The starting design was a 65-residue minibinder with a helix and four strands, set against an HTH merR-type domain-containing protein from Hyphomicrobiales.

Target sequence: MTPSLTTVAACRVAGIHRDRFNEFVAAGAYRCAPSTTAGRARTFAPDDILGISIFRDLMADGMTAAAAGEIACAVAEAAKANPQALAISYVRTWQTATGWTLDGTAHPTDELPAPAEWNSAGERKETITRMMTFNVSLLRDLIAKRIEKERPIIGGEG

Starting design: MKAYLVFYVEGGKSRLAIITDDEDEAFRVAYELLEEYKHAIIWKAKVTRSGYLDSNPNLIRVKKR

All structures and binding effects described here were computed, not measured. Target residues are always marked as such, and all others belong to the binder.

The binder held on through two strand edges. In strand 2, S14 and L16 made backbone hydrogen bonds to target L112 and D110, while in strand 4, L53 and S55 paired with target T133 and M131. F7 and W43 both lay against target M131, and K13, R15 and D54 formed salt bridges with target E111, D110 and R130, respectively. This design was the first running best.

## Step 1: F27R, L53D

F27, in the helix, had no lasting contact with the target, whereas L53 both paired with and lay against target T133. With F27R and L53D, predicted binding weakened sharply, and the pair was dropped.

The variant could not be placed reliably on the target. Aspartate is a poor strand former and may have disturbed the pairing, though losing F27 could also have unsettled the binder's fold.

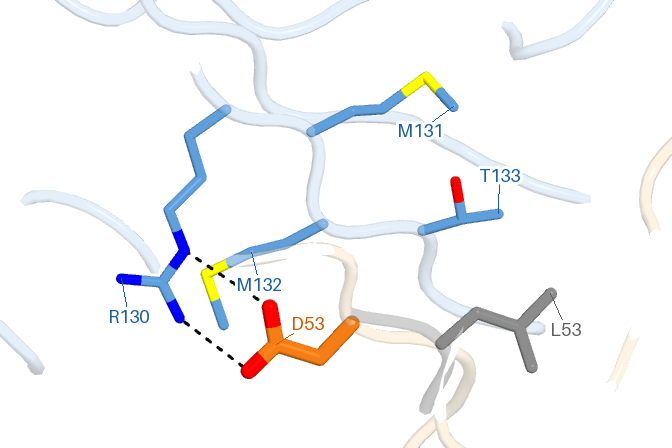
L53D beside target R130 to T133, with the old side chain gray, the new one orange and target residues blue. Throughout, dashed lines are the polar contacts of just the one model drawn; some don't hold up in repeat predictions, and the text doesn't count them.

## Step 2: F7Y, V9K, D54E

In strand 1, F7 nestled against target T109, L112 and M131, and V9 grazed target A114. D54 bridged to target R130. When F7Y, V9K and D54E were evaluated, the result was predicted to be a far looser binder than the running best.

No dependable binding geometry emerged. A hydroxyl and a charge are costly to bury near a largely nonpolar patch, which may explain the loss, but no replacement was tested alone.

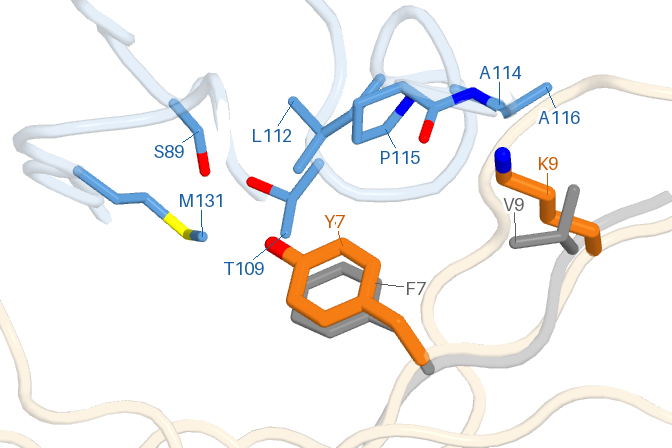
F7Y and V9K laid onto the earlier design's pose, near target T109, L112, A114 and M131.

## Step 3: S14E, R15G, L16M, S55R

S14, R15 and L16 gripped the target loop at T109, D110 and L112, and S55 paired with target M131. Swapped into the running best, S14E, R15G, L16M and S55R severely impaired modelled binding.

The position of the variant was uncertain. Glycine could not keep the salt bridge to target D110 and tends to loosen strands, and altering both strand edges at once may have compounded the damage.

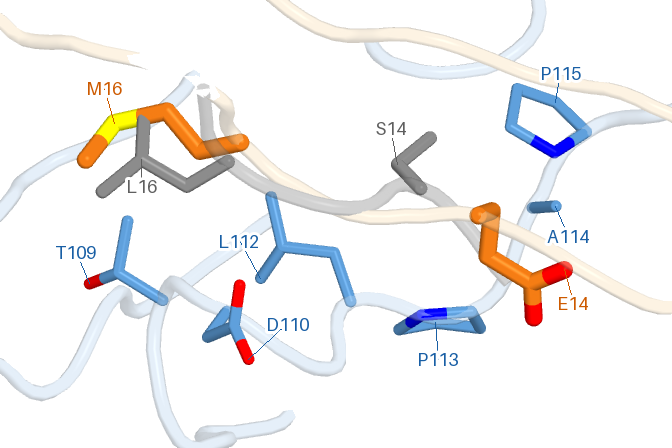
S14E and L16M laid onto the earlier design's pose, near target T109, D110 and L112.

## Step 4: H39Y, I41P, K46R, N56L

Loop residue H39 and strand 3 residue K46 had no steady target partner. In the loops, I41 rested on target W118, and N56 brushed target T129 and R130. Once H39Y, I41P, K46R and N56L were made, the predicted interaction was strengthened, and this became the running best.

L56 now packed against target R130, and Y39 skimmed target E117, S120 and G122, while P41 and R46 made no lasting contact. Elsewhere, L5 settled against target T133 and S55 against target M131. Closer packing along the target strand probably outweighed the contact lost at position 41.

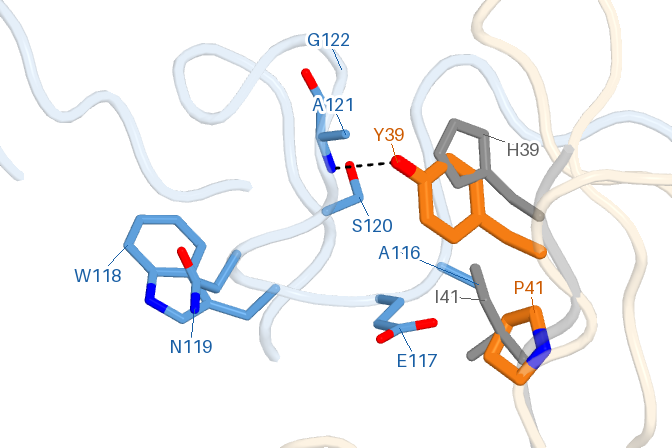
H39Y and I41P beside target A116 to G122, including W118.

## Step 5: E35K, Y39H, D54S

E35, in the helix, did not engage the target. Y39 lightly touched target E117, S120 and G122, and D54 bridged to target R130. With E35K, Y39H and D54S, computed binding weakened, and the running best stood.

The binder shifted. H39 met target W118, S54 paired with target M131, K13 packed against target E111, and R49 reached target D57 and A60. However, the salt bridge at position 54 went, as did the hold of Y52 on target L58 and D61. In this combination, the gains apparently fell short of the losses.

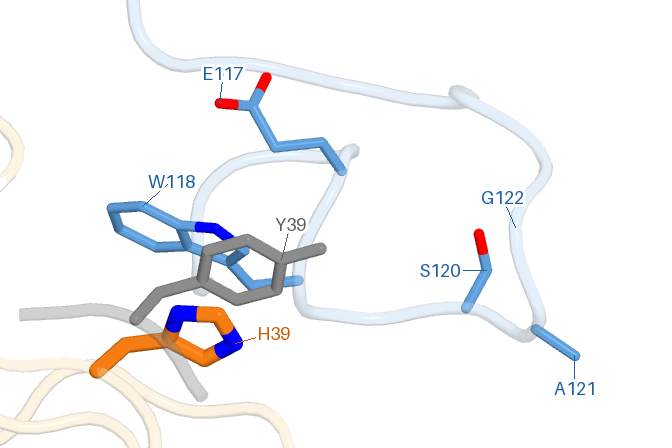
Y39H beside target E117, W118, S120, A121 and G122.

## Step 6: K38S, P57G

Both loop residues lay at the fringe, K38 just reaching target A121 and P57 target T129. Evaluating K38S and P57G gave a binder predicted to be tighter than the running best, which it replaced.

G57 formed a backbone hydrogen bond with target T129, while S38 had no steady contact. V9 gained packing against target A114, and S55 lost its packing against target M131. Proline has a constrained backbone and no amide hydrogen, so glycine plausibly let the strand pairing extend, although K38S may have contributed.

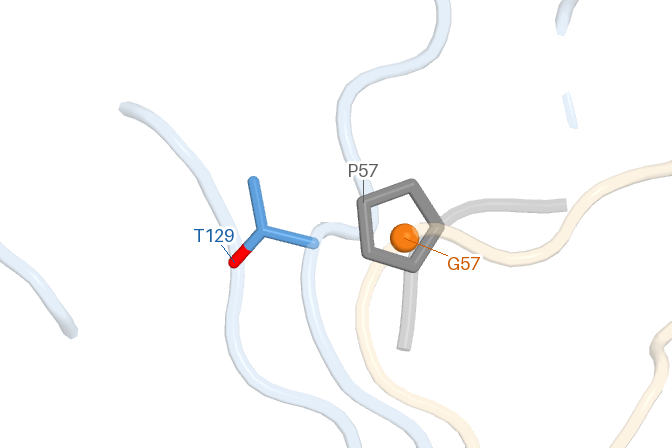
P57G beside target T129.

## Step 7: V47P, L53E, D54S

V47, in strand 3, had no lasting target contact. L53 paired with target T133, and D54 bridged to target R130. Introduced into the running best, V47P, L53E and D54S boosted predicted binding and were carried forward.

P47 stayed off the interface, but strand 4 slid by one residue, so that Y52, S54 and L56 paired with target T133, M131 and T129. E53 lay against target M132. K13, R15 and Y39 gained packing on target E111, D110 and R124, respectively, while Y52 gave up contacts with target L58 and D61. The new register probably fitted better. D54S had also been part of step 5, so its value may depend on the residues around it.

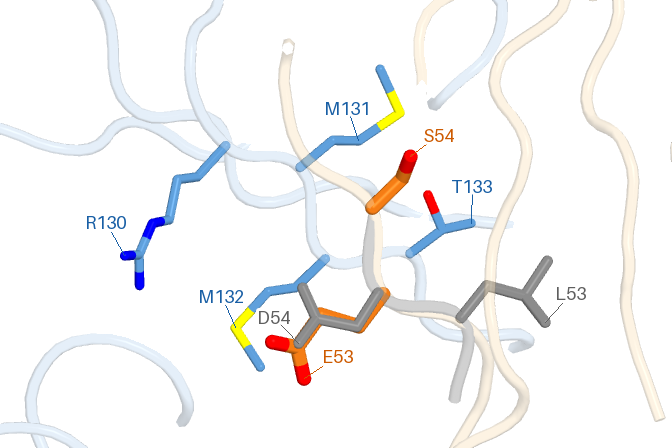
L53E and D54S along target R130 to T133.

## Step 8: L5G, R15Y, R49G, K63D

L5, in strand 1, rested on target T133, and R15 bonded to the backbone of target D110. In the loops, R49 lay across target D57, A60 and D61, forming a salt bridge with the last, and K63 grazed target E123. Once L5G, R15Y, R49G and K63D were made, the modelled interaction was badly undermined.

No trustworthy arrangement was found. The variant had shed positive charges that all faced acidic target residues, a likely cause alongside the packing surrendered to glycine.

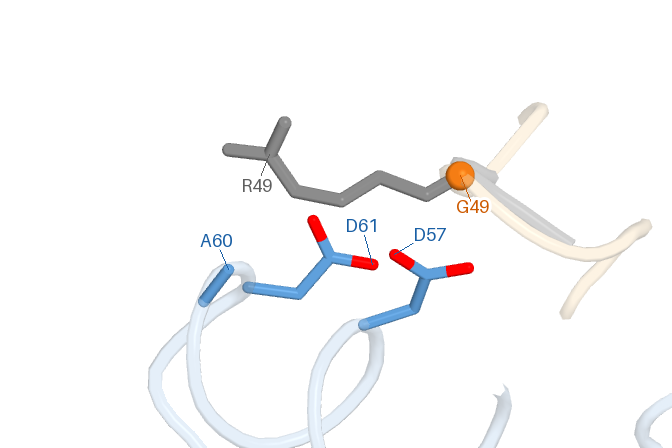
R49G beside target D57, A60 and D61.

## Step 9: E10S, E36K

Neither E10 in strand 1 nor E36 in the helix had a steady target contact. With E10S and E36K, predicted binding held about steady, and the running best was kept.

The new side chains also stayed clear of the target, which probably explains why even a charge reversal mattered little.

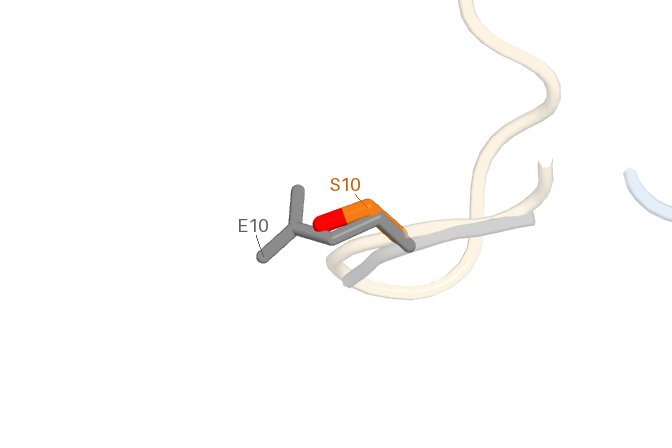
E10S, with no target residue near enough to be drawn.

## Step 10: L16G, Y39F, P41Y, R49A

L16 touched target T109 and bonded to target D110. Y39 lay against target P115, R124 and E126, hydrogen bonding to that glutamate, which P41 also brushed. R49 bridged to target D61. On evaluation, L16G, Y39F, P41Y and R49A gave a binder expected to be much looser than the running best.

Its placement was too uncertain to read contacts from. Removing the leucine side chain, the tyrosine hydroxyl and the arginine charge probably weakened separate anchors together.

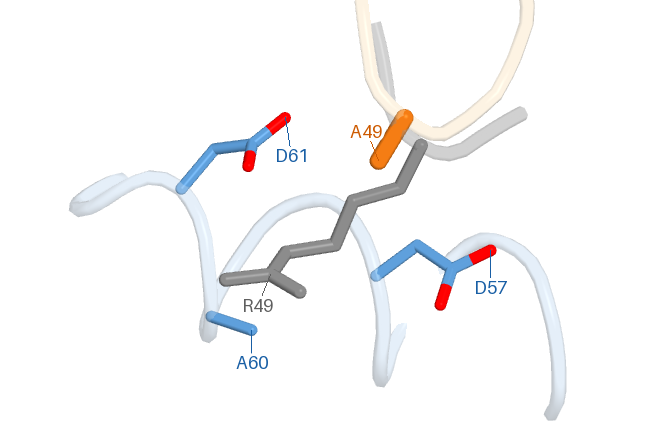
R49A beside target D57, A60 and D61.

## Step 11: L16S, Y39F, Y52I

L16 packed against target T109, Y39 bonded to target E126, and Y52 both paired with and leaned on target T133. Swapped in together, L16S, Y39F and Y52I greatly impaired computed binding.

Again there was no reliable pose. Serine offers little nonpolar surface, phenylalanine lacks a hydroxyl to donate, and isoleucine is branched where tyrosine is flat. Any of these differences could have mattered.

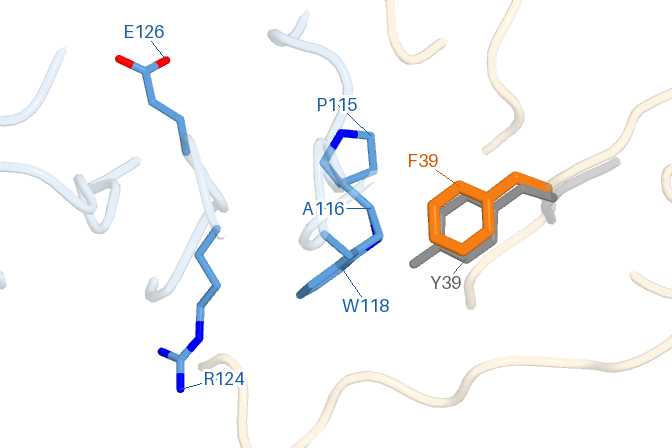
Y39F among target P115, W118, R124 and E126.

## Step 12: Y39R, K63D

Y39 sat among target P115, R124 and E126, while K63 only skirted target E123. Once Y39R and K63D were made, the predicted interaction was heavily undermined.

The complex could not be modelled with confidence. Charge repulsion is a reasonable guess, since the earlier pose would put R39 near target R124 and D63 near target E123.

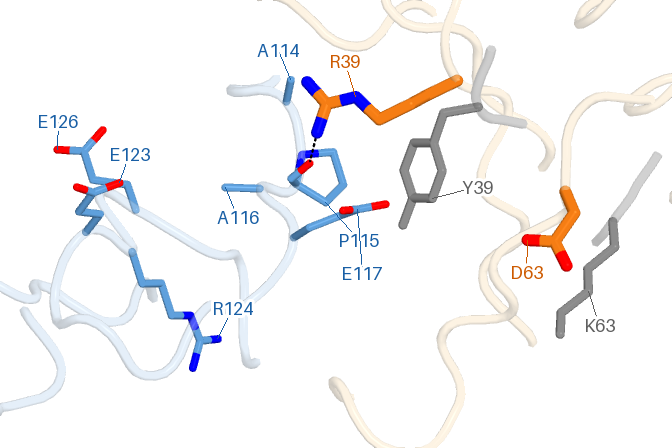
Y39R and K63D near target P115, E123, R124 and E126.

## Step 13: E36K, K44E

E36 in the helix and K44 in strand 3 both lacked a lasting target partner. With E36K and K44E, modelled binding stayed essentially level, and neither was adopted.

Neither new residue engaged the target, suggesting that charge at these sites had little bearing on the interface.

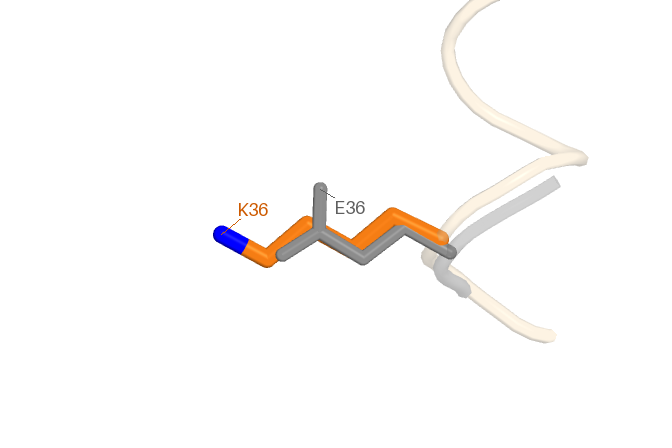
E36K, with no target residue within drawing range.

## Step 14: E10S, K44E

E10 and K44 were strand residues outside the interface. When E10S and K44E were evaluated, the binder was predicted to be about as tight as the running best, which stayed in place.

S10 and E44 found no steady contacts. Together with steps 9 and 13, this suggested that positions 10, 36 and 44 were tolerant of these replacements.

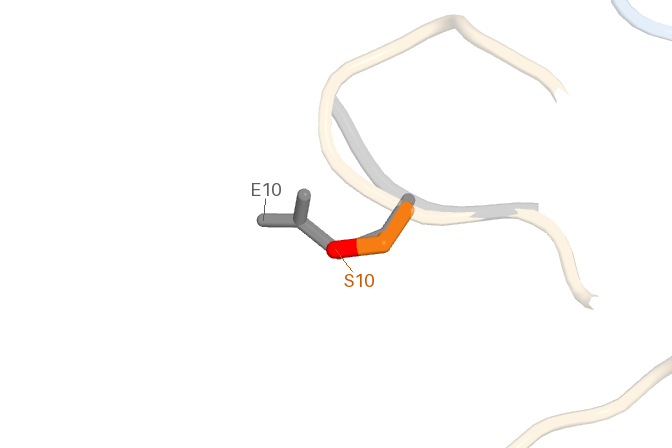
E10S, with no target residue close enough to appear.

## Step 15: S38G, Y39F, Y52S

In the running best, S38 rested on target W118, Y39 bonded to target E126, and Y52 lay along target T133. Placed in that design, S38G, Y39F and Y52S strongly impaired predicted binding.

Here the contacts could still be read. G38 left target W118, and F39 kept target P115 and R124 but lost target E126, as did L56. S52 retained the backbone bond to target T133 without the packing. Backbone pairing thus seemed to need side-chain support, though the loss could not be assigned to one replacement.

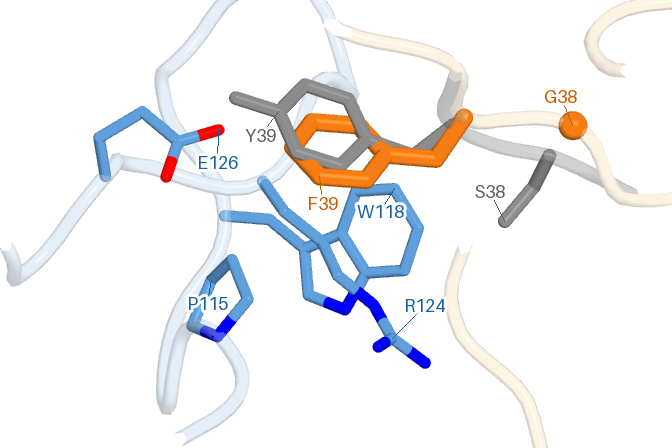
Y39F and S38G beside target P115, W118, R124 and E126.

## Step 16: K13R, R15S, S38A

K13 lay against target E111, R15 against target D110 with a bond to its backbone, and S38 against target W118. Once K13R, R15S and S38A were made, the computed interaction was severely undermined.

No credible placement resulted. R15S was the most drastic change chemically, as serine lacks the reach and charge of arginine, but its effect was not isolated.

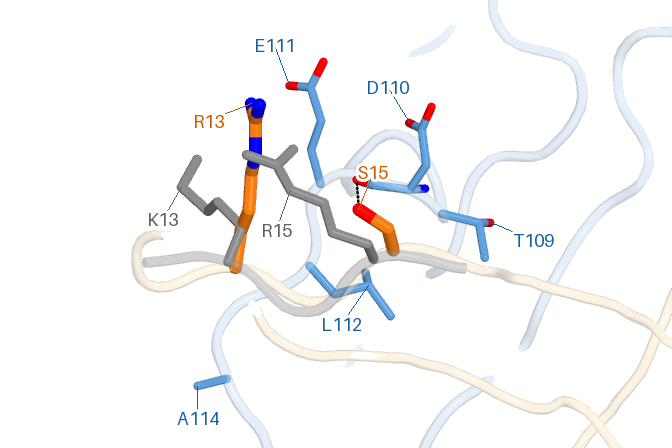
K13R and R15S near target T109, D110, E111 and L112.

## What the predictions favored

The best design overall came from step 7 and carried K38S, H39Y, I41P, K46R, V47P, L53E, D54S, N56L and P57G. It was predicted to bind far better than the start, through a confidently modelled interface.

Final design: MKAYLVFYVEGGKSRLAIITDDEDEAFRVAYELLEEYSYAPIWKARPTRSGYESSLGNLIRVKKR

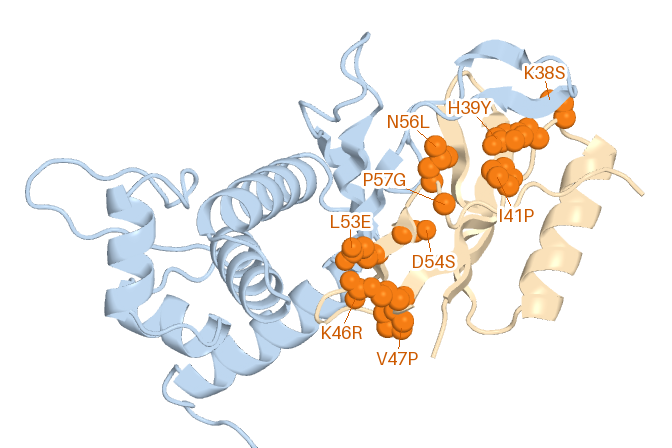
The whole final complex, with the target pale blue, the binder pale orange and side chains that differ from the start as orange spheres.

The predictions favored backbone pairing on two fronts: S14 and L16 along target L112 and D110, and S50, Y52, S54 and L56 along target N135, T133, M131 and T129. Nonpolar side chains at positions 5, 7, 9, 16 and 43 supplied packing, notably F7 and W43 around target M131. Tyrosine appeared to suit position 39, offering a ring to target P115 and R124 and a hydrogen bond to target E126, with S38 next to it on target W118. Long basic side chains at 13, 15, 49 and 61 matched target E111, D110, D61 and E123.

Because replacements always came in groups, the cautions apply to combinations. The predictions disfavored sets that removed R15 or R49, shortened L16, traded away the tyrosines at 39 and 52, made strand 1 more polar at 7 and 9, or put aspartate at 53 or 63. They left room for variation away from the interface, at positions 10, 36 and 44.